A minibinder against a Marinoscillum nucleotide-diphospho-sugar transferase domain protein

The target, a nucleotide-diphospho-sugar transferase domain-containing protein from Marinoscillum, has the sequence: MPDITIIQLATPNIDRYALFSAASARSYALAHGYHLQIQRSKTITDLHINWTKIDILKTVLANSPQGPDSYVILLDADTVIMRPDRTIDYFVGKYGRPNTSIYMAADTPFSLSRKKKPNAGFVIVRNDETGRKIIARWIDAAYNDGKQFNDIHPRNQLVYWNCVEPEYQEQQVVLPKRYFHKPLWWVPKPMKKNRFLYHITSSNVDSRTAQMQGFYEEACGNRKNLEETKALLDGGKEGLLSLC

The starting binder, 72 residues long, has the sequence: DDEDLAGLIFDDGETFIEFLDDVDDYLEDVKDDPKLTRLFMRSALRAARRNGISGLTFYLDEDGRPRARARR

Computed backbone of the complex, before any changes:
């Protein structure tokens, strides 16, 4: 029986749209018996806020059951799960090797190189010795050999690409891009269902909120879950908040 | 060639680079289903031509993975 915990970073200032991501993740976690925790405040004072999600990943790995059947999942707060029937076990079983300790979403490409870059918006970490070492190394690099990258966009990803990934390529899997984006209009119907979540990248908060609300309604539509999620978020403004 | 198209943005906002990445990703997904592969290839060609690309060449890379490139 795998022990699975999903974590998100969602400070209260983004609750307007993060509500729908948290509700999506809560519905998913309840359906599969996963735990969901949301960090509500910054934990590393001398680094940019987006490093907090790596810090809470390290903390939760340390405080959760350890072993090859325990996983901690980092999920960005601008995502909506569209295929809630698609389990964490599906990804591990289909793409994992015996020595795989980290699975990451594929980043949107910005060159013709064909080499897939990992994206930190969806991360699965096996809570084994190697998985914990990778995350500890990621934090360490921010203060040491990756210091020059830690506040240059994409910050934690840039440090990972330059300082961590080269050391752990054999223990890493980059998951296919199609799982993390809305199928394009031209993709044939039989292939449109092969997805998992949508990562909503709009810079306009009104547009992002409207899109995420619409996708939540499409995928789940559970108003009671939405209301319960909102009450939980409103009730906890600091620290690591448990939602299930 | 692909370098000449690297800055192209499709009518729906998809860049040429993102388009090729999507094509490669889906080709890998359906590689063991010849009927779906042919259906997908036709759809990808249609999308490319709609956005001013004359055609696509489909090939296997050094590792045997199915890939696409713009046809000259």
């Amino acid at each position: 029986m795998p022990d699975i915990t999903i974590i998100q970073l969602a400070t209260p200032n983004i609750d307007r749209y993060a509500l729908f991501s948290a509700a999506s993740a809560r519905s998913y976690a309840l359906a599969h018996g996963y735990h969901l925790q949301i960090q509500r405040s910054k934990t590393i004072t001398d680094l940019h806020i987006n490093w907090t999600k790596i810090d809470i990943l390290k903390t939760v790995l340390a405080n959760s059951p350890q072993g090859p059947d325990s996983y901690v999942i980092l999920l960005d707060a601008d995502t909506v799960i569209m295929r809630p029937d698609r389990t964490i076990d599906y990804f591990v079983g289909k793409y994992g090797r015996p020595n795989t300790s980290i699975y990451m979403a594929a980043d949107t490409p910005f060159s013709l190189s064909r080499k897939k870059k990992p994206n930190a918006g969806f991360v699965i970490v096996r809570n084994d010795e190697t998985g914990r070492k990778i995350i500890a190394r990621w934090i360490d690099a921010a203060y040491n050999d990756g210091k020059q990258f830690n506040d240059i966009h994409p910050r934690n990803q840039l440090v990972y690409w330059n300082c961590v990934e080269p050391e752990y390529q054999e223990q890493q899997v980059v998951l296919p891009k199609r799982y993390f984006h809305k199928p394009l209009w031209w993709v044939p119907k039989p292939m449109k269902k092969n997805r998992f979540l949508y990562h909503i990248t709009s810079s306009n908060v009104d547009s992002r909120t409207a899109q995420m609300q619409g996708f939540y309604e499409e995928a789940c539509g559970n108003r009671k879950n939405l209301e319960e999620t909102k009450a939980l978020l409103d009730g906890g403004k600091e620290g690591l908040l448990s939602l299930c | 060639d692909d370098e000449d198209l690297a800055g192209l943005i499709f009518d729906d906002g998809e860049t040429f680079i993102e388009f090729l990445d999507d094509v490669d990703d889906y080709l890998e997904d359906v590689k063991d289903d010849p009927k779906l592969t042919r259906l997908f290839m036709r759809s990808a060609l249609r999308a490319a031509r709609r956005n001013g690309i004359s055609g696509l060449t489909f090939y296997l890379d050094e590792d045997g993975r199915p890939r696409a490139r713009a046809r000259r």

The site is mostly loop and draws on two stretches of the target. One runs from Thr108 to Lys116 and includes Leu112 and Arg114. The other runs from Pro176 to Arg195, with basic residues on either side of a nonpolar segment containing Trp185, Trp186, Pro188 and Met191. The binder meets them chiefly with its second and third helices. All structures and effects on binding described here come from computation, not measurement. Each candidate is made from the current lead and compared with it, beginning with the starting binder.

The first candidate carries F19M. Phe19, in the binder's second helix, rests against the target's Trp186. In terms of predicted binding, the mutation is a large step backward. No reliable bound arrangement emerges, so there are no new contacts to interpret. A flexible methionine may be a poor substitute for a flat, rigid ring beside the tryptophan.

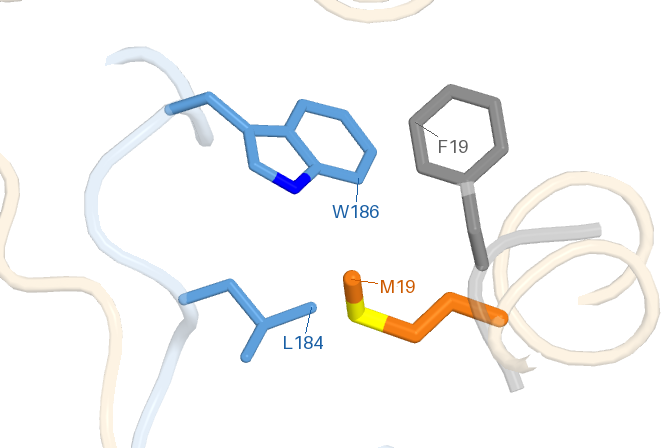
F19M, overlaid on the earlier design's pose near the target's Leu184 and Trp186, with the old side chain in gray, the new in orange and target residues in blue. These views use one predicted model apiece and draw its polar contacts as dashes; a bond that most other predictions lack is treated as absent in the text.

Y26M alters a tyrosine farther along the same helix, which touches the target's Arg178, Val187 and Met191. The expected effect on affinity is detrimental. Methionine keeps Val187 and Met191 but lets go of Arg178, while the binder's Leu36 picks up Met191. The broad tyrosine ring probably fills this junction of polar and nonpolar surface better than a slender chain does.

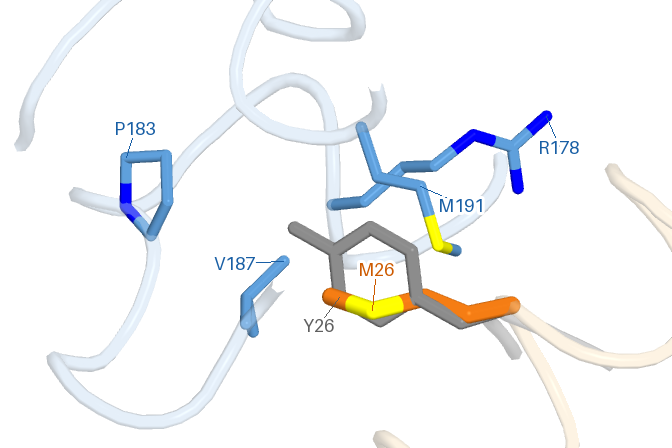
Y26M with the target's Arg178, Pro183, Val187 and Met191.

E18S shortens a second-helix glutamate that lies against the target's Thr108. This variant is predicted to bind less tightly than the current lead. Serine only grazes the target's Pro109 and Lys177, and elsewhere the binder's Asp2 loses Leu112 and its Asp12 loses Trp185. Glutamate's reach may help to seat the binder, and its charge may suit the basic surroundings.

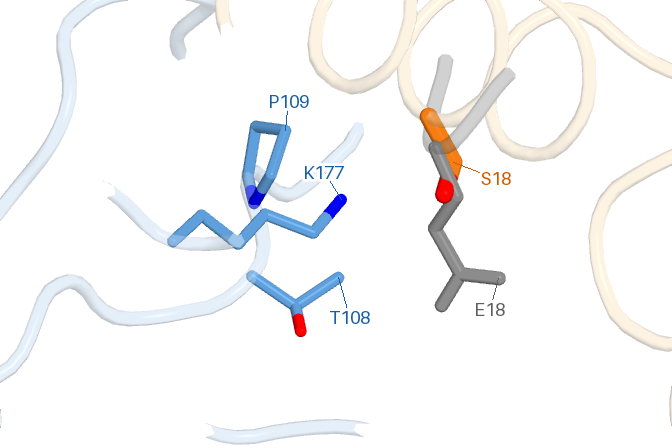
E18S with the target's Thr108, Pro109 and Lys177.

I17V trims the neighbouring isoleucine, which spans the target's loop from Pro109 through Phe110 and Ser111 to Leu112. For modelled binding, this is a step backward. Valine reaches only Leu112, which the binder's Ala6 now touches as well. One carbon fewer apparently leaves too little side chain to cover the loop.

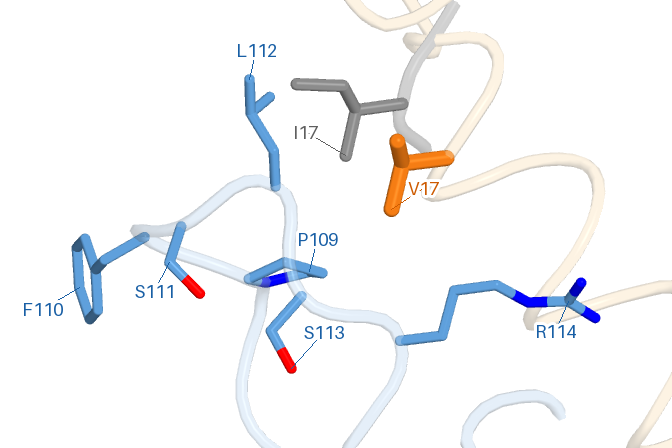
I17V with the target's loop from Pro109 to Arg114.

I17W puts tryptophan in place of that same loop-spanning isoleucine. The computed effect on affinity is unfavourable. The new side chain hydrogen-bonds to the backbone of the target's Leu112 and lies against Leu112 and Arg114, but it leaves Pro109, Phe110 and Ser111. The binder's Glu14 also loses its hold on Leu184 and Trp186. Taken with valine, this suggests that the position needs an intermediate size, and that a new hydrogen bond need not repay a disturbed fit.

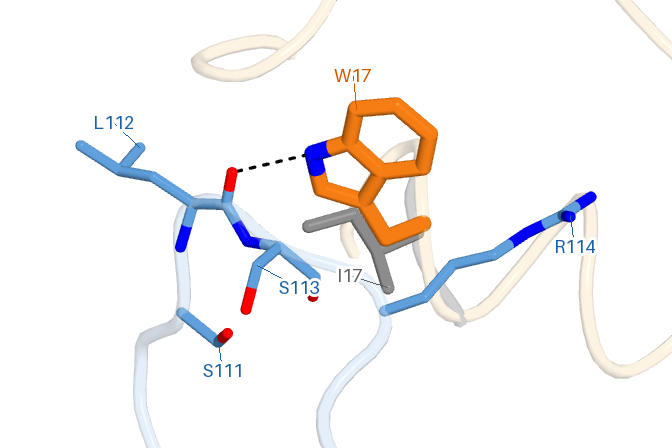
I17W with the target's Ser111, Leu112, Ser113 and Arg114, the old binder overlaid on the new pose.

A44W moves to the binder's third helix, where Ala44 touches the target's Trp186. The variant is predicted to bind far less tightly than the current lead, and it finds no dependable placement on the target. An alanine already in contact with the tryptophan probably has no room to grow so much.

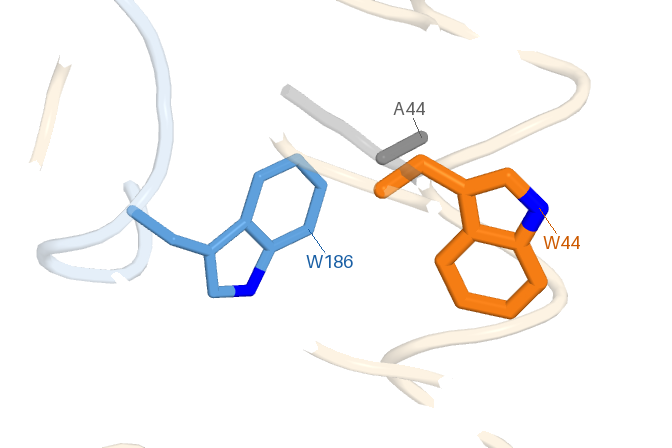
A44W with the target's Trp186.

A47F changes the alanine one turn farther on, which also touches the target's Trp186. In terms of predicted binding, it is a large improvement. Phenylalanine lies against both Trp185 and Trp186, and it probably fills space beside the two rings that a methyl group leaves open. The surroundings adjust too. The binder's Asp12 moves its hydrogen bond from Trp185 to Trp186, its Glu14 gives up its own bond to Trp186, its Leu20 gains Arg114, and its Ile17 loses Phe110. A47F is carried forward as the current lead.

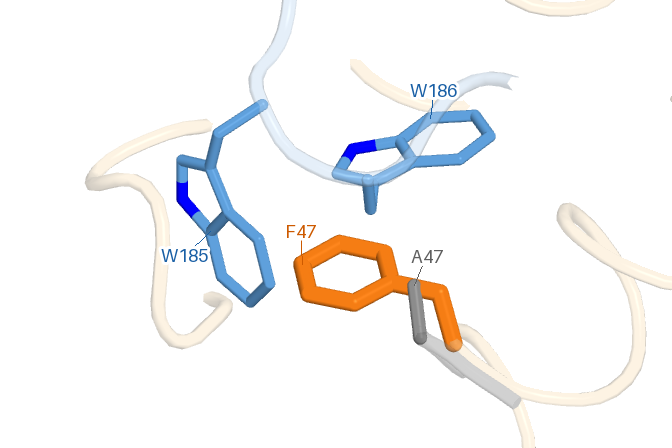
A47F with the target's Trp185 and Trp186.

L20Y replaces the second-helix leucine that now touches the target's Arg114. The expected effect on affinity is strongly detrimental. The complex cannot be modelled with confidence, so contacts offer no explanation. A longer, rigid ring with a polar tip might crowd the interface or upset the binder's own packing.

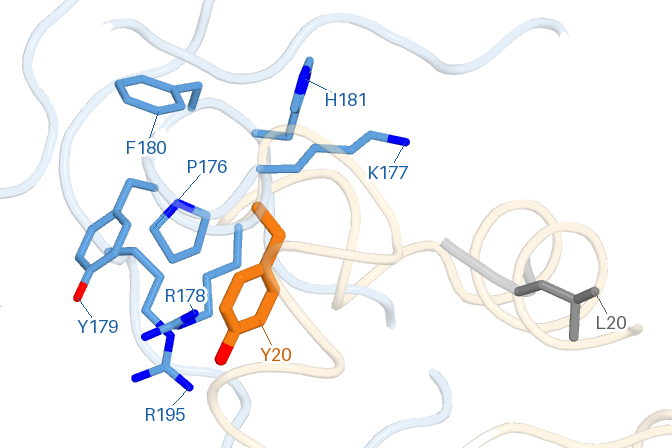
L20Y, overlaid on the earlier design's pose, with the target's Pro176 to His181 and Arg195.

A44Q returns to the binder's Ala44, still next to the target's Trp186. This variant is expected to bind much more weakly than the current lead, and again no trustworthy complex forms. Since both a large aromatic and a flexible polar side chain fare badly here, lack of space is the simplest common explanation.

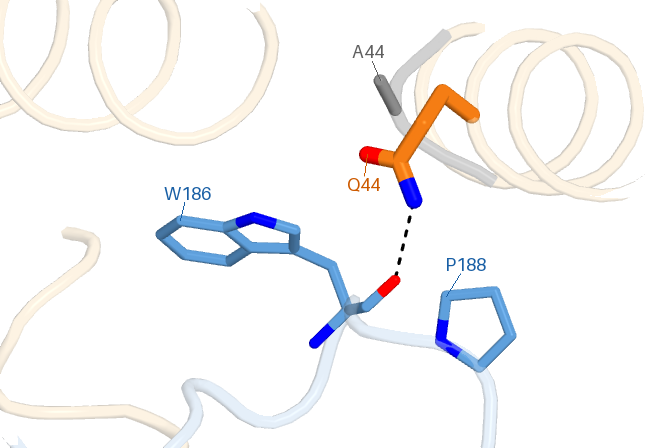
A44Q with the target's Trp186 and Pro188.

S43E changes the adjacent third-helix serine, which sits against the target's Pro188. For computed binding, it is a major setback. Glutamate still touches the proline, but the binder's Phe40 no longer does, while its Tyr26 loses Leu184 and its Asp12 loses packing against Trp186. A longer, charged side chain probably fits poorly on this nonpolar segment, where it finds no partner for its charge.

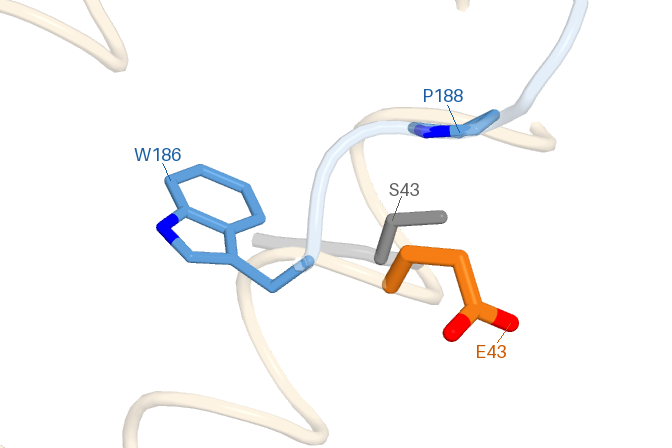
S43E with the target's Trp186 and Pro188.

F47L exchanges the binder's phenylalanine on the target's Trp185 and Trp186 for leucine. The predicted effect on affinity is detrimental. Leucine touches both tryptophans, but the binder's Asp12 loses Trp185, and its Asp2 and Glu3 leave Leu112. Reaching the same partners is evidently not enough. A broad aromatic face probably covers them better than either leucine or the original alanine.

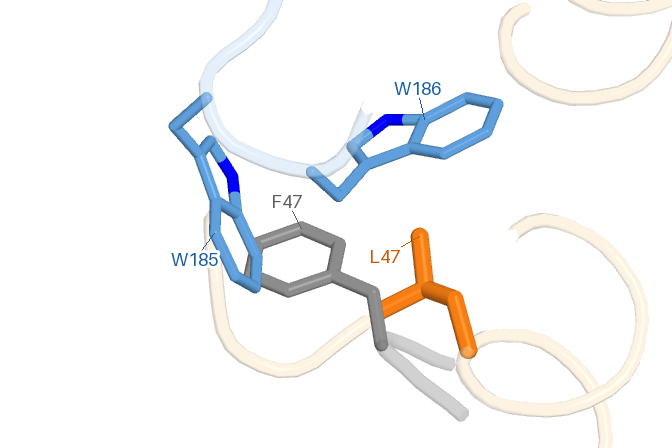
F47L with the target's Trp185 and Trp186.

I17L revisits the binder's Ile17, which in the current lead touches the target's Pro109, Ser111 and Leu112. The variant is predicted to bind about as tightly as the current lead. Leucine keeps Ser111 and Leu112 but misses Pro109, and the binder's Asp2 loses Leu112. With valine and tryptophan both less favoured, size seems to matter more here than the position of the branch. Isoleucine is retained.

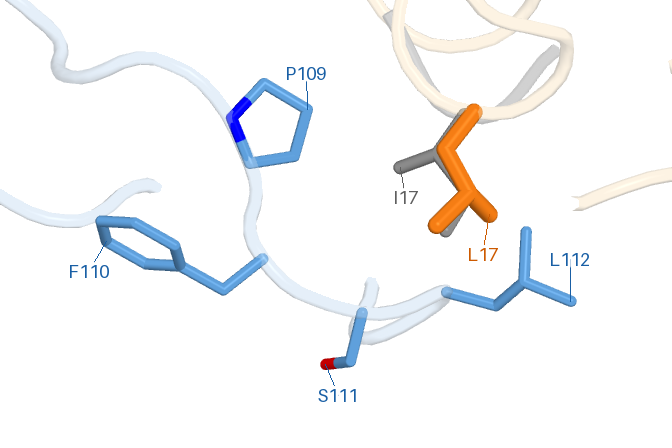
I17L with the target's Pro109, Phe110, Ser111 and Leu112.

D22E lengthens a second-helix aspartate that forms a salt bridge with the target's Lys177 and touches Leu184. In terms of modelled binding, this is a step backward. Glutamate keeps Leu184 but trades the salt bridge for a hydrogen bond to His181. The binder's Tyr26, Leu36 and Phe40 also each lose some nonpolar packing. The extra methylene likely carries the charge past its best partner.

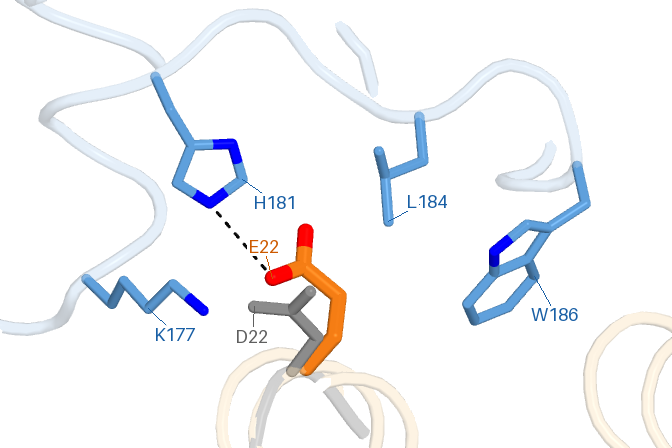
D22E with the target's Lys177, His181, Leu184 and Trp186.

D21W replaces the preceding aspartate, which lies against the target's Pro109 and pairs with Lys116 and Lys177. The computed effect on affinity is severely unfavourable. Tryptophan keeps the proline contact, but the salt bridges disappear, and the binder's Tyr26 and Phe40 lose Leu184 and Pro188 respectively. Added nonpolar bulk apparently cannot stand in for a carboxylate between two lysines.

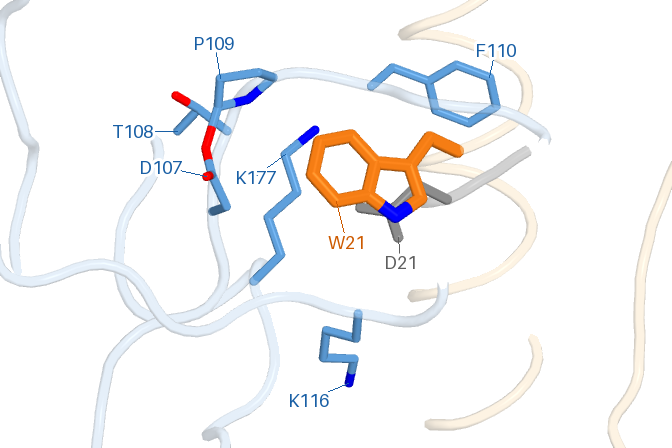
D21W with the target's Asp107 to Phe110, Lys116 and Lys177.

L36W enlarges a third-helix leucine resting on the target's Pro190 and Met191. This variant is predicted to bind far less tightly than the current lead. Tryptophan touches only Pro190, and the binder's Phe40 loses Pro188, although its Tyr26 regains Arg178. The larger ring may hold the helix off the surface, but these modest contact changes do not fully explain so large a drop.

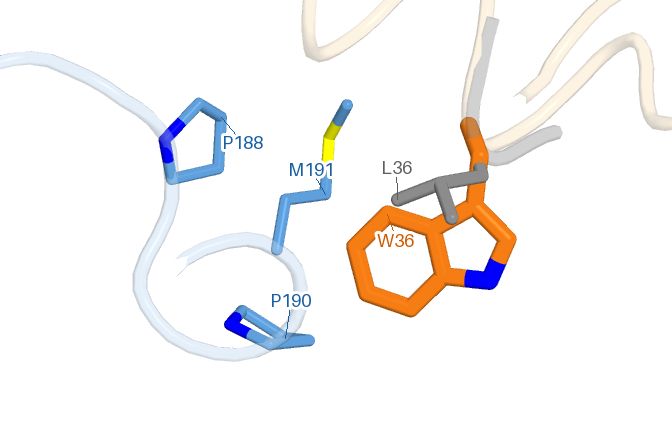
L36W with the target's Pro188, Pro190 and Met191.

D29E lengthens another second-helix aspartate, one that forms salt bridges with the target's Arg178 and Arg195 and also packs against Arg178. In terms of predicted binding, it is an improvement. Glutamate preserves these interactions and adds packing against Arg195. The longer chain probably meets the arginines more comfortably, so the same exchange that costs the binder a salt bridge at position 22 suits this geometry. D29E joins A47F in the current lead.

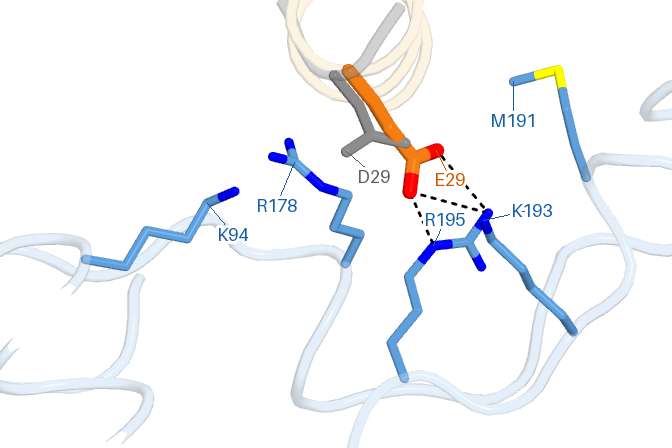
D29E with the target's Lys94, Arg178, Met191, Lys193 and Arg195.

F19L places leucine where the binder's Phe19 rests on the target's Trp186. The expected effect on affinity is strongly detrimental. Leucine still touches the tryptophan, but the binder shifts on the target, and its Asp12 loses contact with Trp185 and Trp186, including the hydrogen bond. Together with the methionine result, this suggests that greasiness alone is insufficient and that the aromatic ring helps to set the binder's orientation.

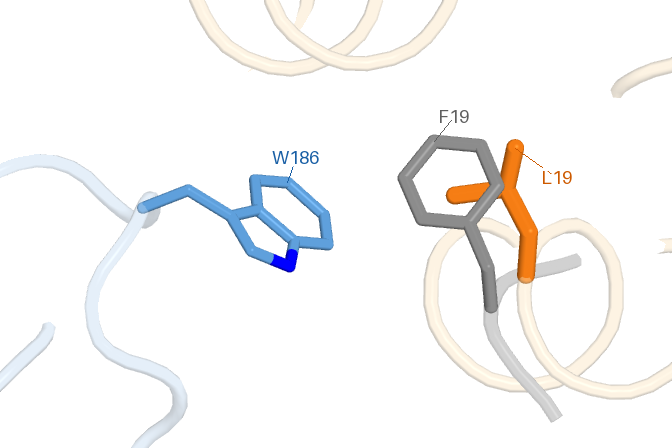
F19L with the target's Trp186.

The best design overall is D29E/A47F, which has a confidently modelled interface and is predicted to bind far better than the starting binder. Its sequence is: DDEDLAGLIFDDGETFIEFLDDVDDYLEEVKDDPKLTRLFMRSALRFARRNGISGLTFYLDEDGRPRARARR

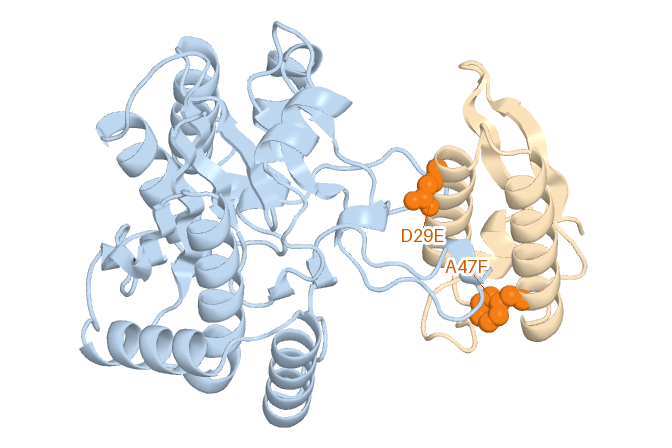
The final complex, with the target in pale blue, the binder in pale orange and the side chains changed by D29E/A47F as orange spheres.

The predictions favour a binder that fits closely around the target's Trp186 and its neighbours. Phenylalanine is preferred at binder positions 19 and 47, the latter covering Trp185 as well, while alanine at 44 and serine at 43 appear to let the third helix lie close. The binder's Tyr26 and Leu36 extend this patch to the target's Met191. On the other target loop, binder position 17 suits a medium aliphatic side chain, isoleucine or leucine, against Leu112, and position 20 favours leucine over tyrosine beside Arg114.

Around this nonpolar centre, the predictions favour acids matched in length to the target's basic residues: aspartate at binder position 21 for Lys116 and Lys177, aspartate at 22 for Lys177, and glutamate at 29 for Arg178 and Arg195. Glutamate is also preferred to serine at 18. They disfavour giving up the binder's aromatic rings at 19, 26 or 47, enlarging position 44, placing glutamate against the target's Pro188, and adding tryptophan at 17, 21 or 36. Extra size is favoured only where there seems to be space to fill or a partner to reach.